Nanobody mutations against a Myxococcales acyl-CoA-binding protein

The surface covered by the nanobody was a stretch of helices on the acyl-CoA-binding protein of a Myxococcales bacterium, together with the loops that join them. It offered exposed loop backbone for hydrogen bonding, several aliphatic and aromatic side chains, and a scattering of lysines and arginines. All structures here were computed, and so was every verdict on whether a mutation helped binding, hurt it or left it alone; nothing was measured.

Target sequence: MSREEFDQARSRLDASKRSVDVTTQLELYGLYKQATEGDVQGSRPGALNIKARAKWDAWATRKGMSASEAQQAYVDLANQILEG

Starting nanobody: QVQLVESGGGLVQPGGSLRLSCAASGFTLSDYENYWVRQAPGKGPEWLSHMSREDGTTKYTDSVKGRFTISRDNAKNTLYLQMNSLKPDDTAVYYCVAIKYSGTLEFYWGQGTQVTVSS

Co-folded model of the target and the binder:
């Protein structure tokens, strides 16, 4: 999977008006972070910090994936959303 | 300045009703997926209701179907949650959430409003 295909998928999603549930939005976020920044960093946020915890958990679910694997998974999910 | 402000919480008896409001500023709610989320003491967050940015279609979790109604007034840029037939188990802090996906997840979250259902 090329970096160009990954960047194009992100751009297509940004331009799209397609509705995506919160689970899928967090999955896209986690894959993007894994692809661009690697494994999750820091400690899991506290229970009262619901927003930060949700984002951390979404990223942490992808721990161990290579950048290439995360890029491919992101592109596959983006295509599924955009096609239908 | 981007902001979501919830209001309308309070103390109510079982069987009662409340209407929560969420006023948005700095962005247009209808461009985002809109949610109501609650967190009860000692429990994880529960995503109750969703309004689609695509066509305004609504969805609800089973625990609130038939009792809660999400709605939005685009002219006022305000999201609502009408809560009927309230039960003690509905006691929680309620949050309004607006999300738009991308590589940079735009994830706006209010500070919450307390709802307490007690005799």
């Amino acid at each position: 999977m090329s970096r160009e295909e990954f960047d194009q998928a992100r751009s297509r999603l940004d331009a799209s008006k397609r509705s995506v549930d919160v689970t899928t939005q967090l999955e896209l976020y986690g894959l993007y972070k894994q692809a661009t920044e690697g494994d999750v960093q820091g400690s899991r946020p506290g229970a009262l910090n619901i927003k930060a915890r949700a984002k951390w958990d979404a990223w942490a679910t992808r721990k161990g994936m290579s950048a290439s694997e995360a890029q491919q998974a992101y592109v596959d999910l983006a295509n599924q959303i955009l096609e239908g | 300045q981007v902001q979501l402000v919830e209001s309308g919480g309070g103390l109510v008896q079982p069987g009662g009703s409340l209407r929560l409001s969420c006023a948005a500023s700095g962005f247009t709610l209808s461009d985002y997926e809109n949610y109501w989320v609650r967190q009860a003491p000692g429990k994880g967050p529960e995503w109750l209701s969703h309004m689609s940015r695509e066509d305004g279609t609504t969805k609800y979790t089973d625990s609130v179907k038939g009792r809660f109604t999400i709605s939005r007034d685009n002219a006022k840029n305000t999201l609502y949650l009408q809560m009927n037939s309230l039960k003690p188990d509905d006691t929680a802090v309620y949050y309004c959430v607006a999300i738009k996906y991308s590589g940079t997840l735009e994830f706006y979250w209010g500070q919450g409003t307390q709802v307490t259902v007690s005799s």

Residues are numbered sequentially along each chain, with no antibody numbering scheme. In the starting model, CDR1 and CDR2 met the target's loop around S19 and the adjoining V22. CDR3 spread over the target's L13, Q25, L28, Y29, K51 and K55, while the nanobody's framework residues Q39, P45, Y95 and W109 gathered around the target's I50. Each mutant was made from the running best and compared with it.

With E33→L in CDR1, predicted binding was much weaker. The glutamate had rested against the target's S19 and hydrogen bonded both to that residue and to the backbone of V20. Leucine has no polar side-chain atoms, and the mutant could not be placed on the target with confidence. This edge of the loop probably needed a hydrogen-bonding partner, which hydrophobic bulk could not replace.

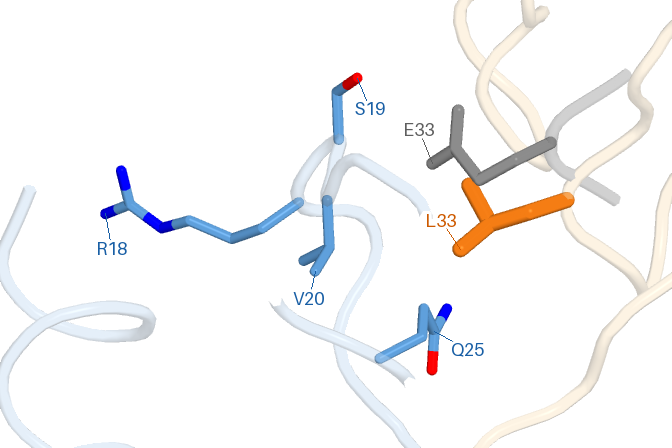
E33→L beside the target's R18, S19, V20 and Q25, with the old side chain in gray, the new one in orange and target residues in blue. Here and below, any dashes link polar atoms that lie close in one sampled model; only those that persist from model to model count as bonds in the text.

The CDR3 mutant G103→L was less likely to bind, by the model. The glycine had only grazed the target's R10, D14, Y32 and Y74, and no reliable arrangement of the complex emerged with leucine. Light contact need not mean spare room: a side chain may have crowded these residues, or the loop may have depended on a backbone shape that glycine adopts easily.

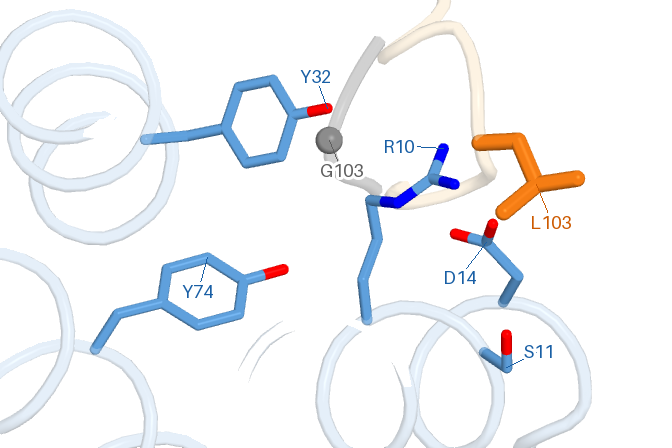
G103→L, laid onto the earlier design's pose, near the target's R10, S11, D14, Y32 and Y74.

E54→G in CDR2 was expected to give a stronger binder. The glutamate had touched the target's S19 and hydrogen bonded to its backbone, whereas glycine made no lasting contact. Elsewhere, the nanobody's E33 settled against V20 and its Y101 against Y29, although Y101 left L13 and Q39 lost its bond to the backbone of the target's A47. These exchanges did not clearly explain the gain. Possibly, removing a second carboxylate near S19 let E33 sit more comfortably. The mutant became the running best.

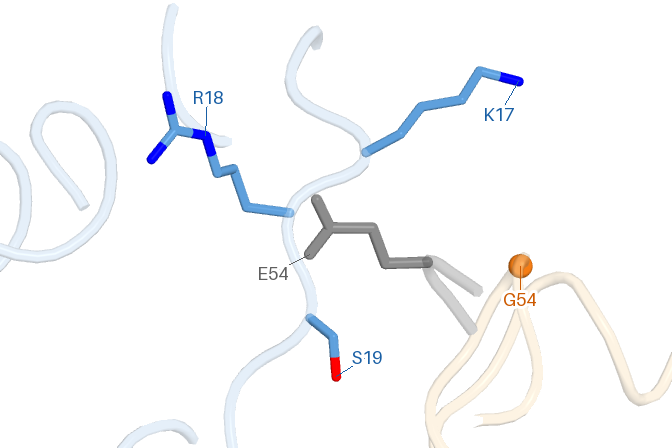
E54→G next to the target's K17, R18 and S19.

Y35→H in CDR1 made the nanobody far less likely to bind, by the model. Tyrosine had covered the side chain of the target's V22 while hydrogen bonding to its backbone, and with histidine the binding geometry became uncertain. Histidine is also aromatic and can form hydrogen bonds, but it is shorter and more polar, so it probably could not do both jobs from this position.

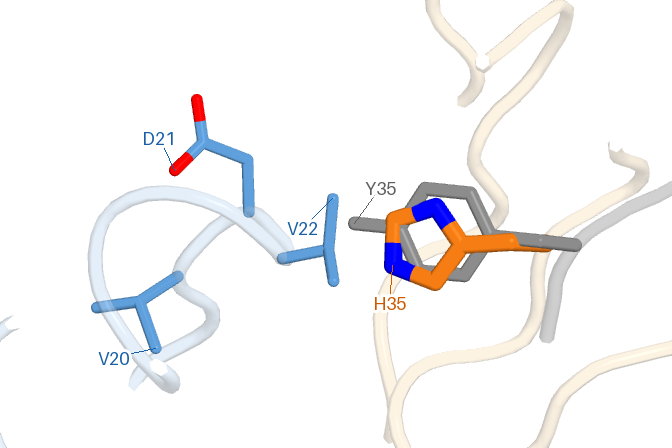
Y35→H with the target's V20, D21 and V22.

Predicted binding fell steeply with I99→L in CDR3. Isoleucine had leaned on the target's Q25 in the running best, and the leucine mutant yielded no trustworthy model of the complex. The two residues are the same size, but leucine branches one carbon farther from the backbone. That suggested a confined site, where the placement of bulk mattered more than hydrophobicity.

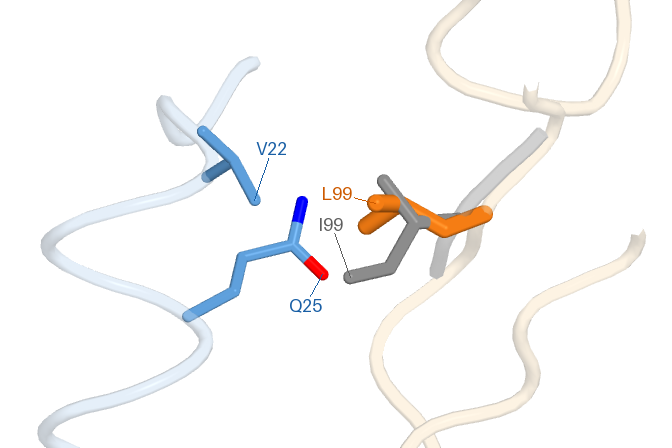
I99→L near the target's V22 and Q25.

The R53→Q mutant, in CDR2, was expected to be a weaker binder. Arginine had lain along the target's K17 and S19; glutamine gave up that packing and hydrogen bonded to the backbone of K17. At the same time, the nanobody's E33 lost both its packing against V20 and its bond to that residue's backbone. The long arginine side chain may have helped to seat the target's loop against CDR1, and the new bond apparently did not make up for its loss.

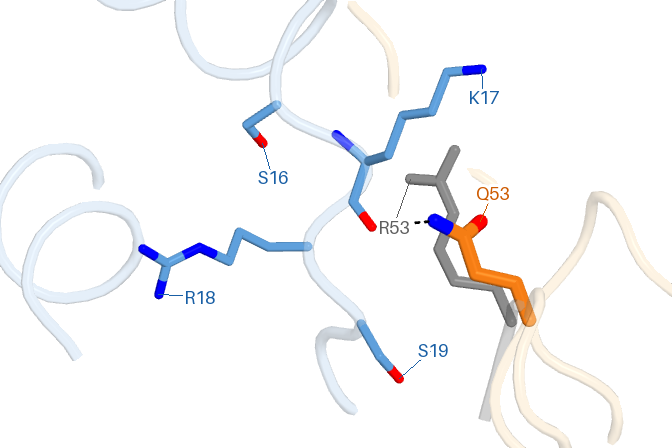
R53→Q alongside the target's S16, K17, R18 and S19.

For Y35→M, the model gave a far lower likelihood of binding. Tyrosine's grip on the target's V22 gave way to a complex that could not be modelled reliably. Methionine could in principle cover a valine, but it has neither a rigid ring nor a hydroxyl to offer the backbone. Taken with the histidine result, this suggested that the site needed nonpolar surface and a well-placed hydrogen bond together.

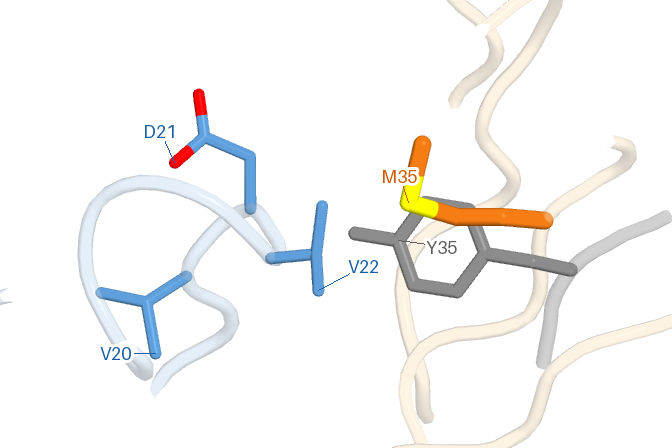
Y35→M by the target's V20, D21 and V22.

L105→D in CDR3 weakened predicted binding. Leucine had nestled against the target's Y29 and K55. Aspartate instead formed a salt bridge with the target's K33, and its backbone hydrogen bonded to K55. The wider interface shifted too: the nanobody's Y35 and R53 gained bonds to the backbone of V20 and L13, respectively, and F107 met L26, but E33 lost its hold on S19 and its bond to V20. The salt bridge seems to have been a poor trade for the leucine's packing and those CDR1 contacts.

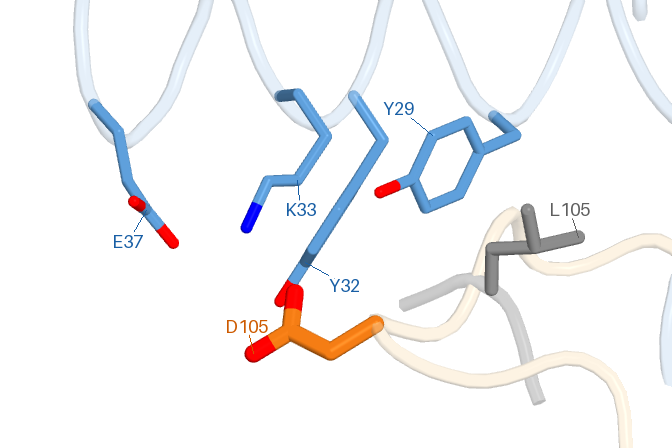
L105→D, with the old binder laid onto the new pose, among the target's Y29, Y32, K33 and E37.

L105→Y was expected to produce a much weaker binder. In place of leucine's fit against the target's Y29 and K55, there was no dependable binding position at all. A tyrosine can pack well on either kind of side chain, but its long, rigid shape may not have fitted here. Both substitutions were consistent with a site suited to a medium-sized aliphatic residue.

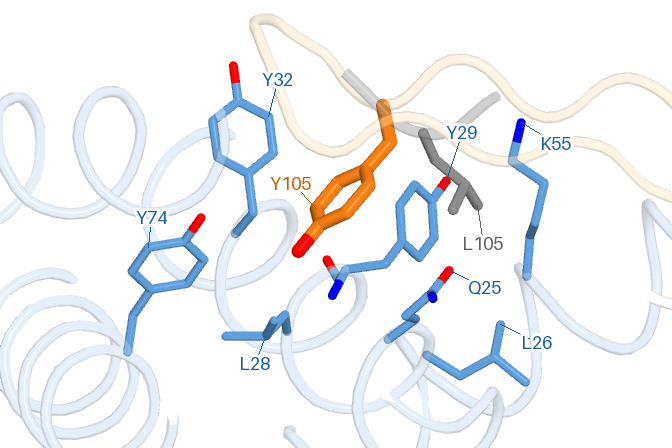
L105→Y amid the target's Q25, L26, L28, Y29, Y32, K55 and Y74.

The I99→P mutant was far less likely to bind, according to the model. Isoleucine's contact with the target's Q25 had no clear counterpart, since the mutant's placement was uncertain. Proline is compact, but it removes the backbone NH and restricts backbone angles, so it may have distorted the base of CDR3.

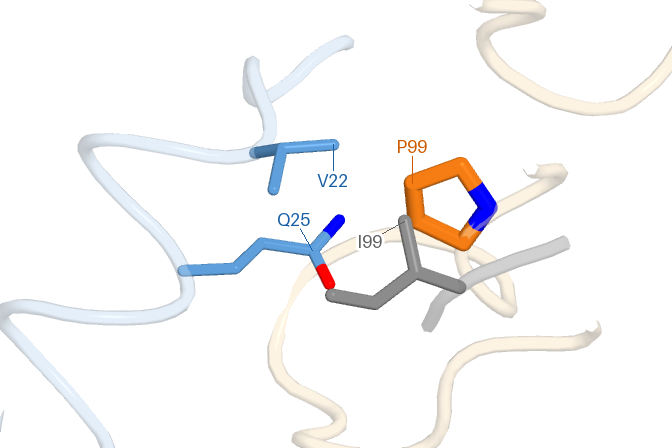
I99→P close to the target's V22 and Q25.

With G103→R, predicted binding dropped sharply. Glycine had just brushed the target's R10 and Y32 in the running best, and the arginine mutant found no convincing position on the target. As with leucine, crowding or loop strain was a plausible cause. A positive charge next to the target's R10 may have added repulsion.

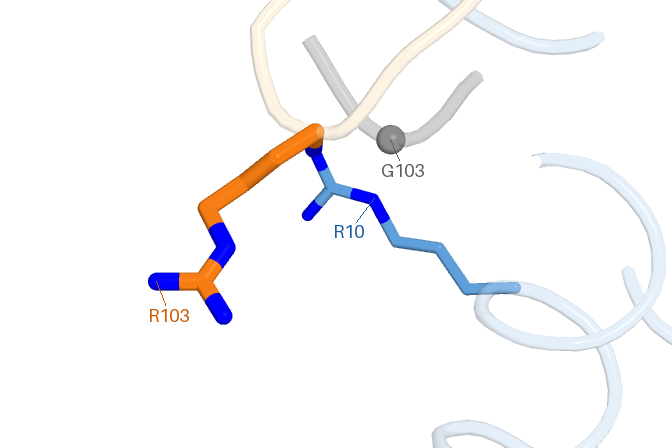
G103→R and the target's R10.

The K100→R mutant, in CDR3, was more likely to bind, by the model. Lysine and arginine alike made only glancing contact with the target's Q25, and no contacts were gained or lost elsewhere, so the interface did not explain the improvement. The swap kept the positive charge and may have acted on the shape of CDR3 itself. The new running best carried E54→G + K100→R.

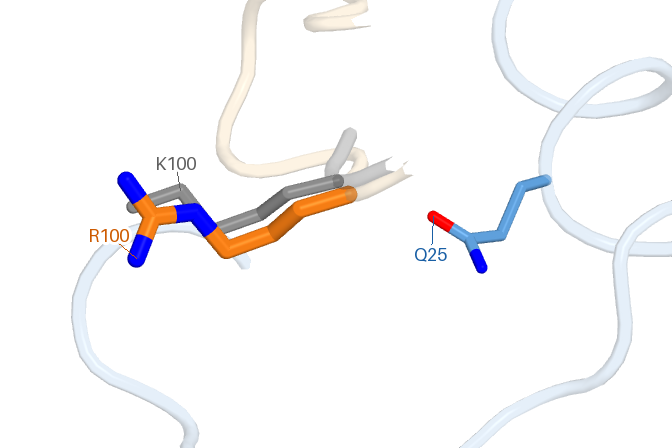
K100→R beside the target's Q25.

I99→T made predicted binding much stronger. Where isoleucine had simply pressed against the target's Q25, threonine hydrogen bonded to it and tucked against V22. The nanobody's L105 also reached Q25, Y101 returned to L13, and Q39 regained its bond to the backbone of A47, while S102 lost touch with the target's D14. Threonine is smaller than isoleucine and carries a hydroxyl, and either property could have let CDR3 sit more snugly around the glutamine. This mutation was added to the running best.

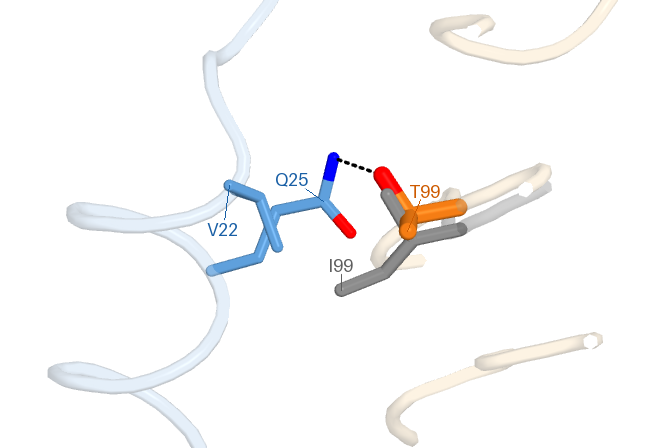
I99→T with the target's V22 and Q25.

The Y101→K mutant, in CDR3, was expected to be a far weaker binder. Tyrosine had sat among the target's L13, Q25, L28 and Y74, hydrogen bonding to Y74 and, through its own backbone, to Q25. With lysine, the model could not settle on a credible complex. A thin, charged side chain was probably ill suited to a largely hydrophobic hollow that the ring had filled.

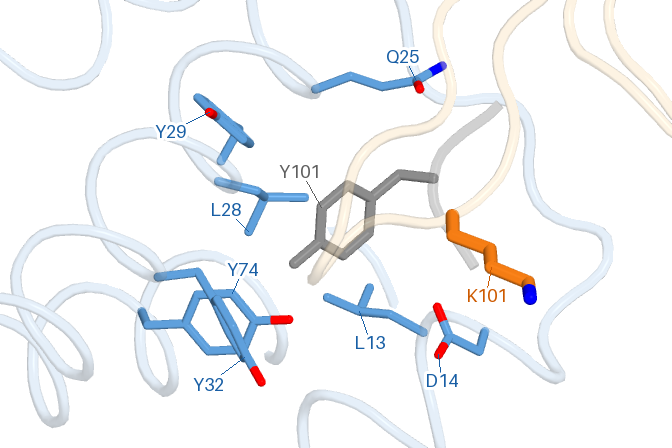
Y101→K among the target's L13, D14, Q25, L28, Y29, Y32 and Y74.

T99→A left predicted binding about the same. Alanine still touched the target's V22, and a hydrogen bond from its backbone to Q25 took the place of threonine's bond. The nanobody's Y35 also gained a hydrogen bond to the target's D21. The hydroxyl therefore appeared dispensable, and the results at this position were best explained by a preference for a small side chain on a normal backbone, which proline lacks. The running best kept threonine.

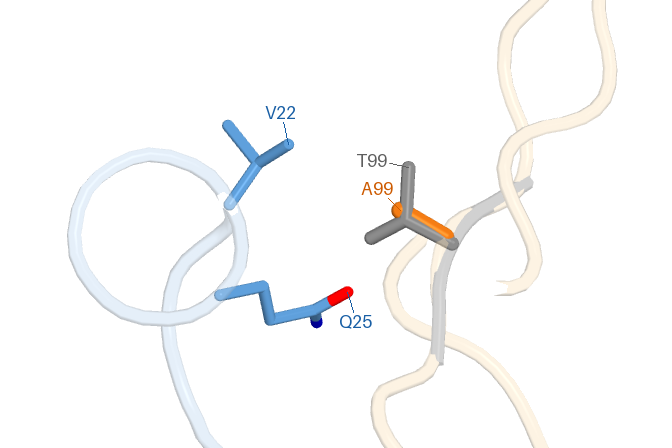
T99→A next to the target's V22 and Q25.

Y35→R left the nanobody much less likely to bind, by the model. Tyrosine had still been packed against the target's V22 and bonded to its backbone, and the arginine mutant could not be positioned with any assurance. Arginine has length and hydrogen-bond donors, but it is flexible and charged. Like histidine and methionine, it presumably could not reproduce tyrosine's fit against the valine.

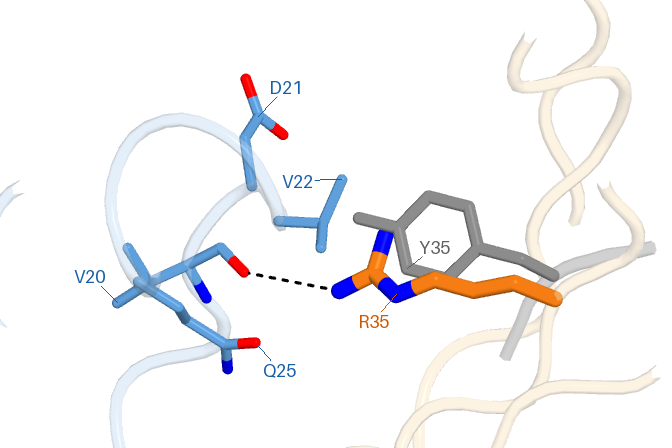
Y35→R near the target's V20, D21, V22 and Q25.

The best design overall carried E54→G + I99→T + K100→R. It was expected to be a much stronger binder than the starting nanobody, and its interface was modelled with confidence.

Final nanobody: QVQLVESGGGLVQPGGSLRLSCAASGFTLSDYENYWVRQAPGKGPEWLSHMSRGDGTTKYTDSVKGRFTISRDNAKNTLYLQMNSLKPDDTAVYYCVATRYSGTLEFYWGQGTQVTVSS

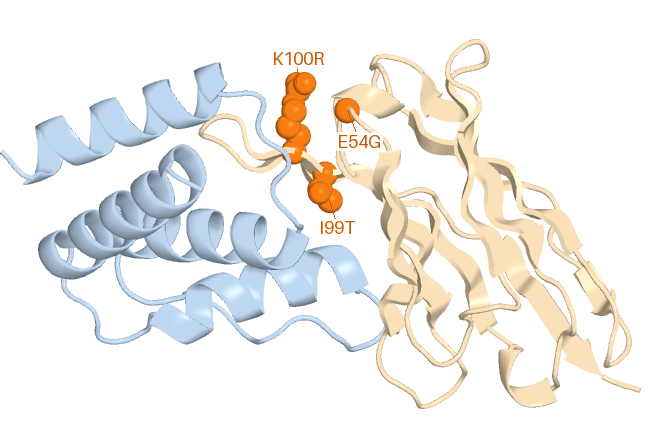
The whole final complex, with the target in pale blue, the nanobody in pale orange and the side chains that differ from the start as orange spheres.

Along the target's loop and the adjoining V22, the predictions favored the nanobody's E33 for hydrogen bonds to S19 and V20, Y35 for covering V22 and bonding to its backbone, and the long R53 against K17 and S19. Glycine was preferred to glutamate at nanobody position 54, even though it gave up direct contact. In CDR3, they favored a small residue at 99, threonine or alanine, beside the target's V22 and Q25, and arginine over lysine at 100. They also favored tyrosine at 101 in the hollow lined by L13, L28 and Y74, glycine at 103 near R10, and leucine at 105 against Y29 and K55. The nanobody's F107 and framework contacts, around the target's V22 and its I50 to K55 stretch, were part of the final interface but were not tested by mutation.

The predictions argued against a nonpolar residue at nanobody position 33, replacing either tyrosine at 35 or 101, shortening R53, bulk or proline at 99, a large side chain at 103, and an acidic or aromatic residue at 105. A new hydrogen bond or salt bridge was not enough in itself: both mutants that loosened E33's hold on the target's loop gained such bonds and still had weaker predicted binding.